Student: What is the most distinctive residue at this site on the FeoA-like domain protein from Pseudomonadota?

Tutor: Arguably a phenylalanine on a strand, beside a helix. The structures and outcomes here are all predictions, with no measured affinities behind them.

Student: The target sequence is: MSEEAEIESDIGKIYRILSLRKCPLSQRVSLYTRGIIPGKEIRLRQISPLGDPLIVEINQQTFAINRDMWSCFDLEECRS

The starting nanobody, numbered sequentially, is: QVQLVESGGGLVQAGGSLRLSCAASGFSIRNATAHWYRQAPGKEREWVAAISASGGSTHYADSVKGRFTISRDNAKNTVYLQMNSLKPEDTAVYYCNVHARLDPYISMVYWGQGTQVTVSS

In the first round, S to T at position 107 alters a binder CDR3 residue whose backbone hydrogen-bonds with target A64. How does it fare?

Tutor: Far worse, by prediction, with no reliable pose. Threonine's branch may crowd the backbone pairing.

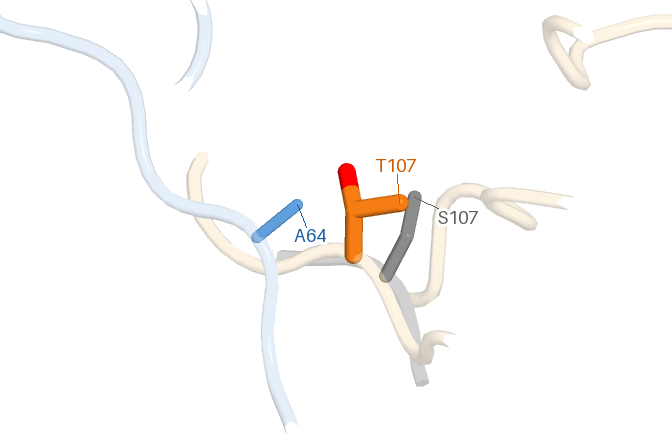
S to T at position 107 near target A64, with the old side chain gray, the new orange and target residues blue. The close-ups each come from a single predicted structure, whose polar contacts are dashed; the text counts only contacts that most of the models share.

Student: Binder I106, also in CDR3, lies against target S30, L31, F63, I65 and M69. Does I to N at position 106 raise binding?

Tutor: It doesn't; predicted binding drops sharply, and the pose becomes uncertain. A polar amide probably suits this largely greasy patch poorly.

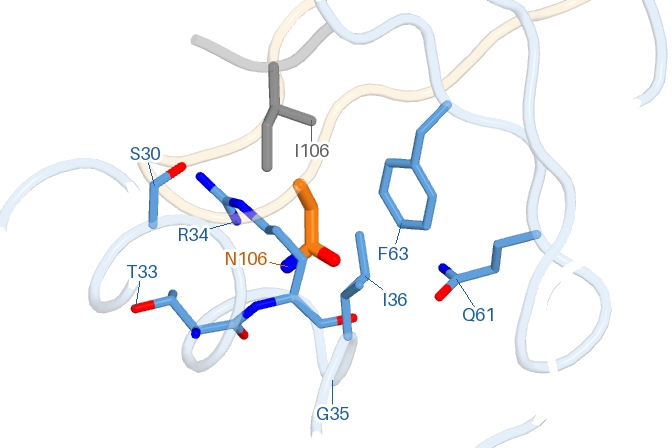
I to N at position 106, overlaid on the earlier pose near target S30, R34 and F63.

Student: How does affinity change with I to Y at position 106, in that same patch?

Tutor: Predicted affinity falls steeply, again without a dependable pose. The ring may be too bulky for the space.

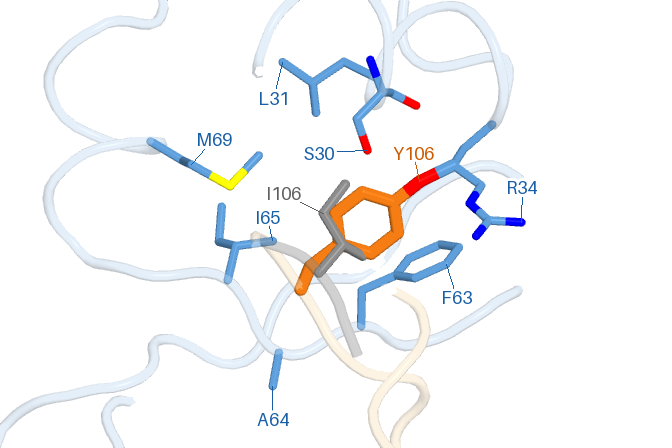
I to Y at position 106, near target L31, F63, I65 and M69.

Student: CDR3's M108 touches target F63. Would M to F at position 108 bind weaker or stronger?

Tutor: Weaker, the predictions suggest. The new ring also touches F63, so the contacts don't explain the loss.

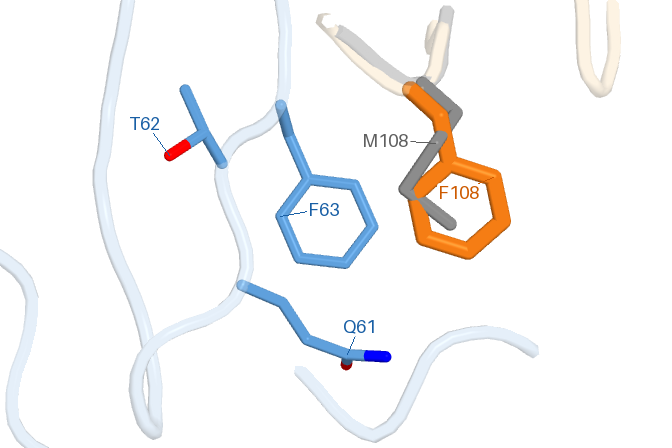
M to F at position 108, near target T62 and F63.

Student: CDR3's H99 rests on target A64. Would H to Y at position 99 make the binder better?

Tutor: Probably, yes; it becomes the running best. Tyrosine keeps A64, reaches target P53 and I55, and hydrogen-bonds to target S48. That wider coverage likely outweighs binder I106 losing touch with target M69.

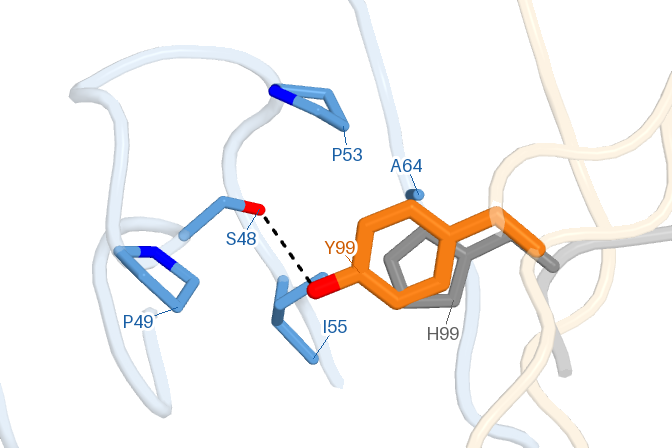
H to Y at position 99, near target S48, P53, I55 and A64.

Student: Is M to G at position 108, replacing the methionine against target F63, a stronger or weaker candidate?

Tutor: Stronger, it seems, and we keep it. Glycine only grazes target T62, and binder V109 loses its backbone hydrogen bond there. However, binder Y105 gains contact with target S30, and I106 regains M69. Perhaps less bulk and more flexibility let the loop settle.

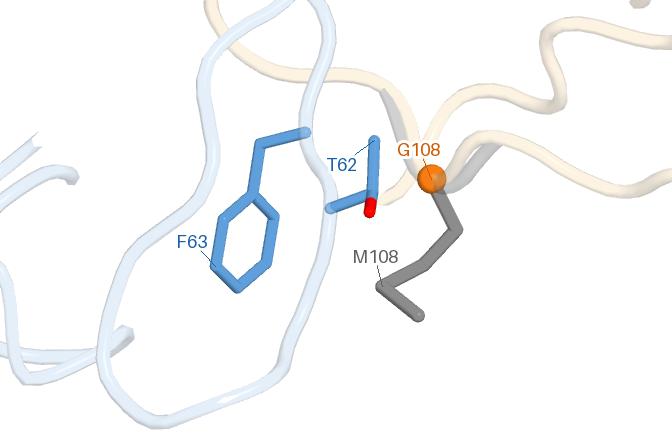
M to G at position 108, near target T62 and F63.

Student: Binder Y99 now covers target S48, P53, I55 and A64. How does Y to S at position 99 fare?

Tutor: Much worse in the model. Serine just brushes A64, and although binder V109 recovers its backbone bond to target T62, that apparently cannot replace the ring's coverage.

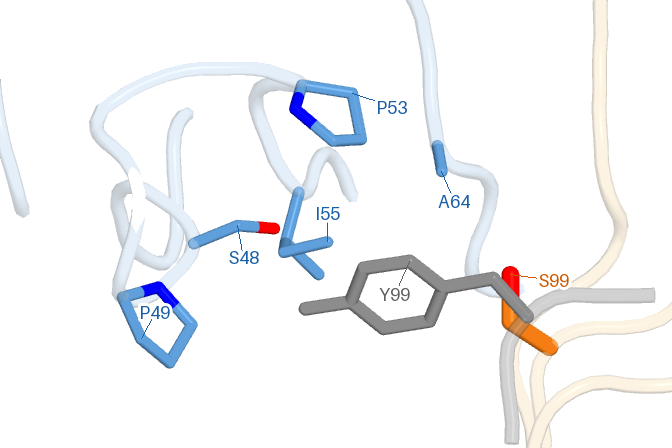
Y to S at position 99, near target S48, P53, I55 and A64.

Student: CDR3's L102 touches target R34 and F63, with a backbone hydrogen bond to R34. Does L to V at position 102 raise binding?

Tutor: No, it lowers predicted binding. Valine keeps both interactions with R34 but seems too short to reach F63.

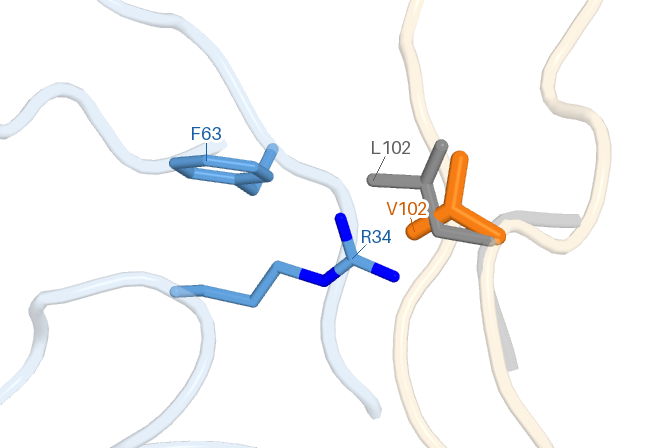
L to V at position 102, near target R34 and F63.

Student: S52, in CDR2, has no lasting contact with the target. What follows from S to R at position 52?

Tutor: Predicted affinity rises, and this substitution carries forward. Arginine lies against target L50, as binder A50 now does too. Its long hydrocarbon stem plausibly covers the leucine; no salt bridge appears.

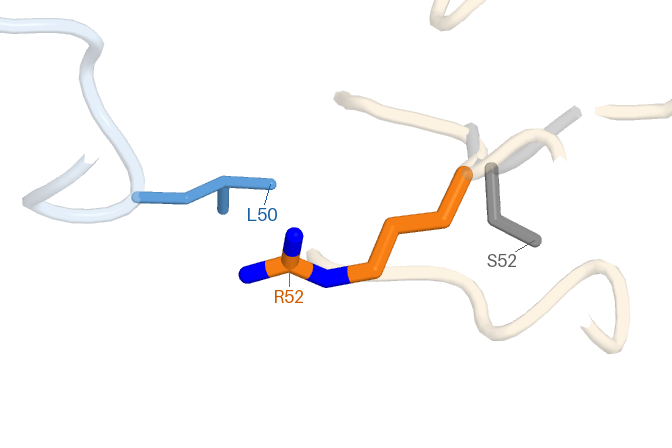
S to R at position 52, near target L50.

Student: CDR3's V109 sits against target I55, T62, F63 and A64. Would V to H at position 109 bind weaker or stronger?

Tutor: Far weaker, by prediction. Histidine adds hydrogen bonds to T62, and binder H35 reaches target L50, but both position 109 and binder Y99 lose A64. Compact nonpolar packing seems to matter more than the extra bonds.

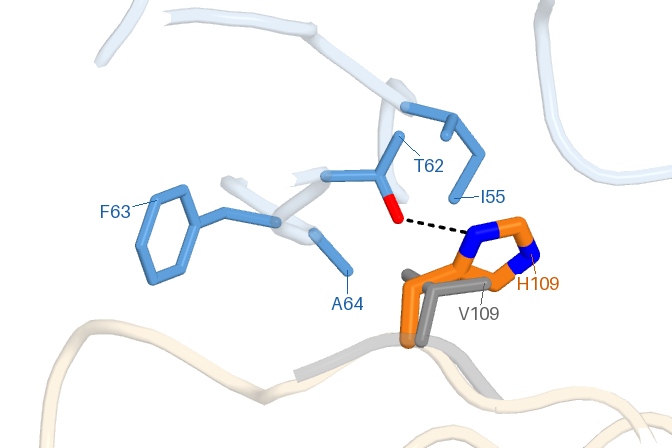
V to H at position 109, near target I55, T62, F63 and A64.

Student: CDR3's Y105 hydrogen-bonds to target S26 and touches S26, Q27, S30 and M69. Would Y to F at position 105 improve the binder?

Tutor: Probably not; it looks worse. The ring keeps its neighbors but loses the hydrogen bond, suggesting the hydroxyl contributes.

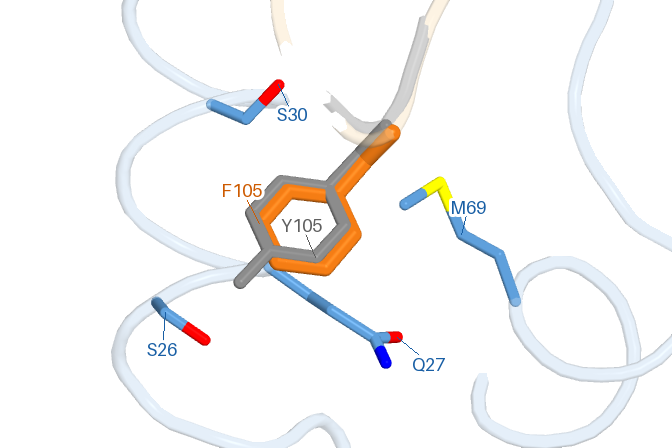
Y to F at position 105, near target S26, Q27, S30 and M69.

Student: Binder S107 still pairs its backbone with target A64. Is S to F at position 107 a stronger or weaker candidate?

Tutor: Weaker, it appears. The pairing survives, the ring touches target P53 and A64, and binder H35 meets target L50. But binder Y99 loses A64, and I106 loses target I65 and M69. The added bulk likely displaces its neighbors.

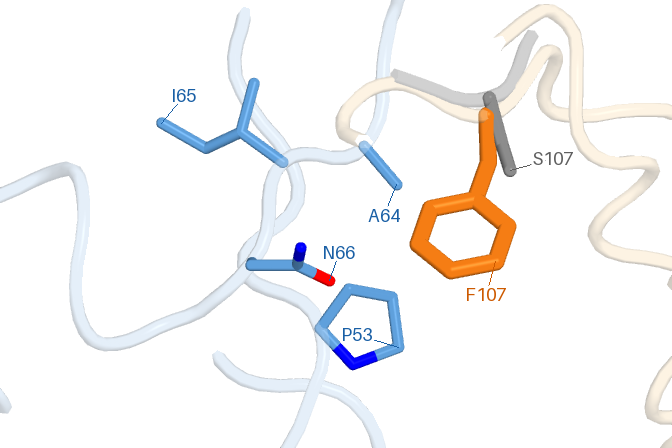
S to F at position 107, near target P53, A64 and I65.

Student: How does L to R at position 102 fare, replacing the leucine against target R34 and F63?

Tutor: It is predicted to fare far worse. The backbone bond remains, but the packing goes, and a positive charge now sits beside R34, probably repelling it. Binder Y37 also loses a hydrogen bond to target Q46.

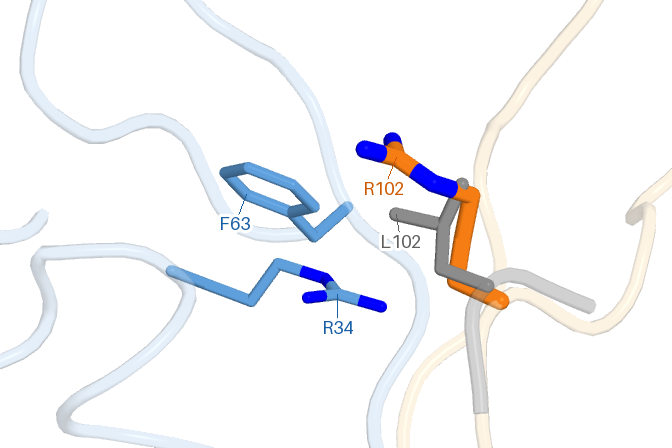
L to R at position 102, near target R34 and F63.

Student: Does L to P at position 102, replacing that same leucine, raise binding?

Tutor: It doesn't; modelled binding falls heavily, and no trustworthy pose emerges. Proline restricts the backbone and lacks an amide hydrogen, which could distort the loop beside target R34.

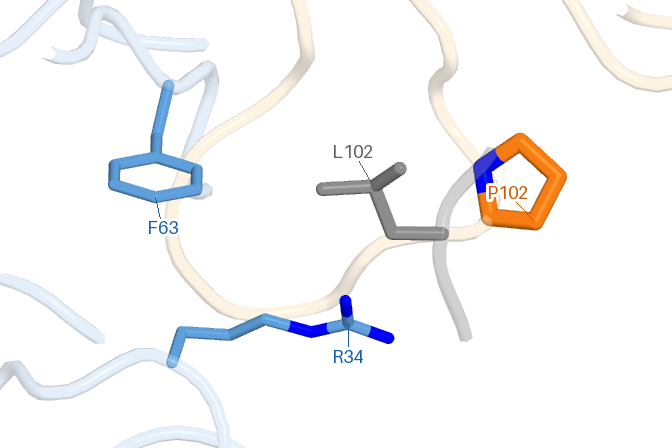
L to P at position 102, overlaid on the earlier pose near target R34 and F63.

Student: Binder R52 rests on target L50. How does affinity respond to R to F at position 52?

Tutor: Predicted affinity falls. Phenylalanine still touches L50, and binder Y99 gains a hydrogen bond to target S48, but binder A50 loses L50. A rigid ring may fit less well than a flexible chain.

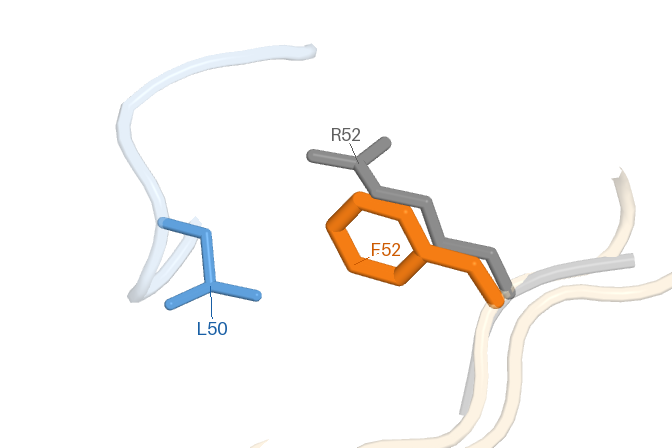
R to F at position 52, near target L50.

Student: Binder I106 still meets target S30, L31, F63, I65 and M69. Would I to D at position 106 bind weaker or stronger?

Tutor: Much weaker, the model suggests. The binder adopts a different pose, with the aspartate making no stable target contact. Burying a charge in that patch is probably too costly.

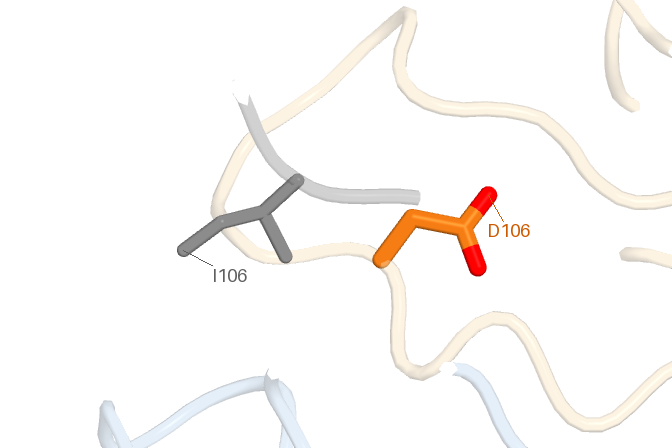
I to D at position 106, with the old binder overlaid on the new pose and no target residue near enough to draw.

Student: Which design is best overall?

Tutor: The one combining H to Y at position 99, M to G at 108 and S to R at 52. It is predicted to be far better than the start, and its interface is modelled with confidence: QVQLVESGGGLVQAGGSLRLSCAASGFSIRNATAHWYRQAPGKEREWVAAIRASGGSTHYADSVKGRFTISRDNAKNTVYLQMNSLKPEDTAVYYCNVYARLDPYISGVYWGQGTQVTVSS

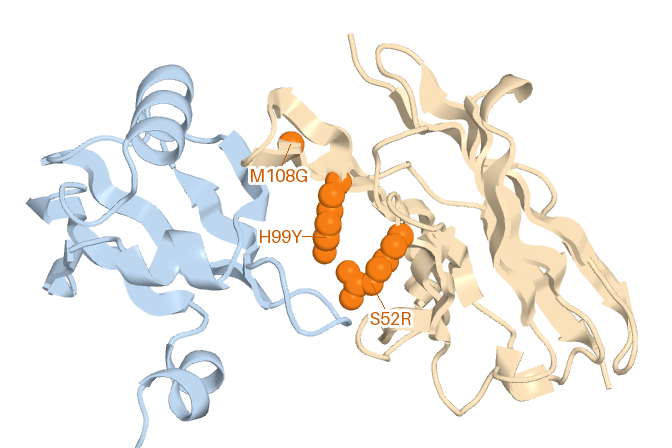
The final complex, with the target pale blue, the binder pale orange and the changed side chains as orange spheres.

Student: So what does this target want from a binder?

Tutor: The predictions favor nonpolar CDR3 side chains fitted around target F63: isoleucine at binder position 106, leucine at 102 and valine at 109. They favor tyrosine at 99, reaching target P53 and I55, and at 105, bonding to target S26. Small residues suit the stretch along the target strand, with serine at 107 pairing with A64 and glycine at 108. In CDR2, arginine at 52 is preferred against target L50.

They disfavor polar, charged or oversized residues at 106, histidine at 109, branching or bulk at 107, a ring at 108 and shrinking 99. At 102, they disfavor a shorter side chain, proline, or a positive charge facing target R34.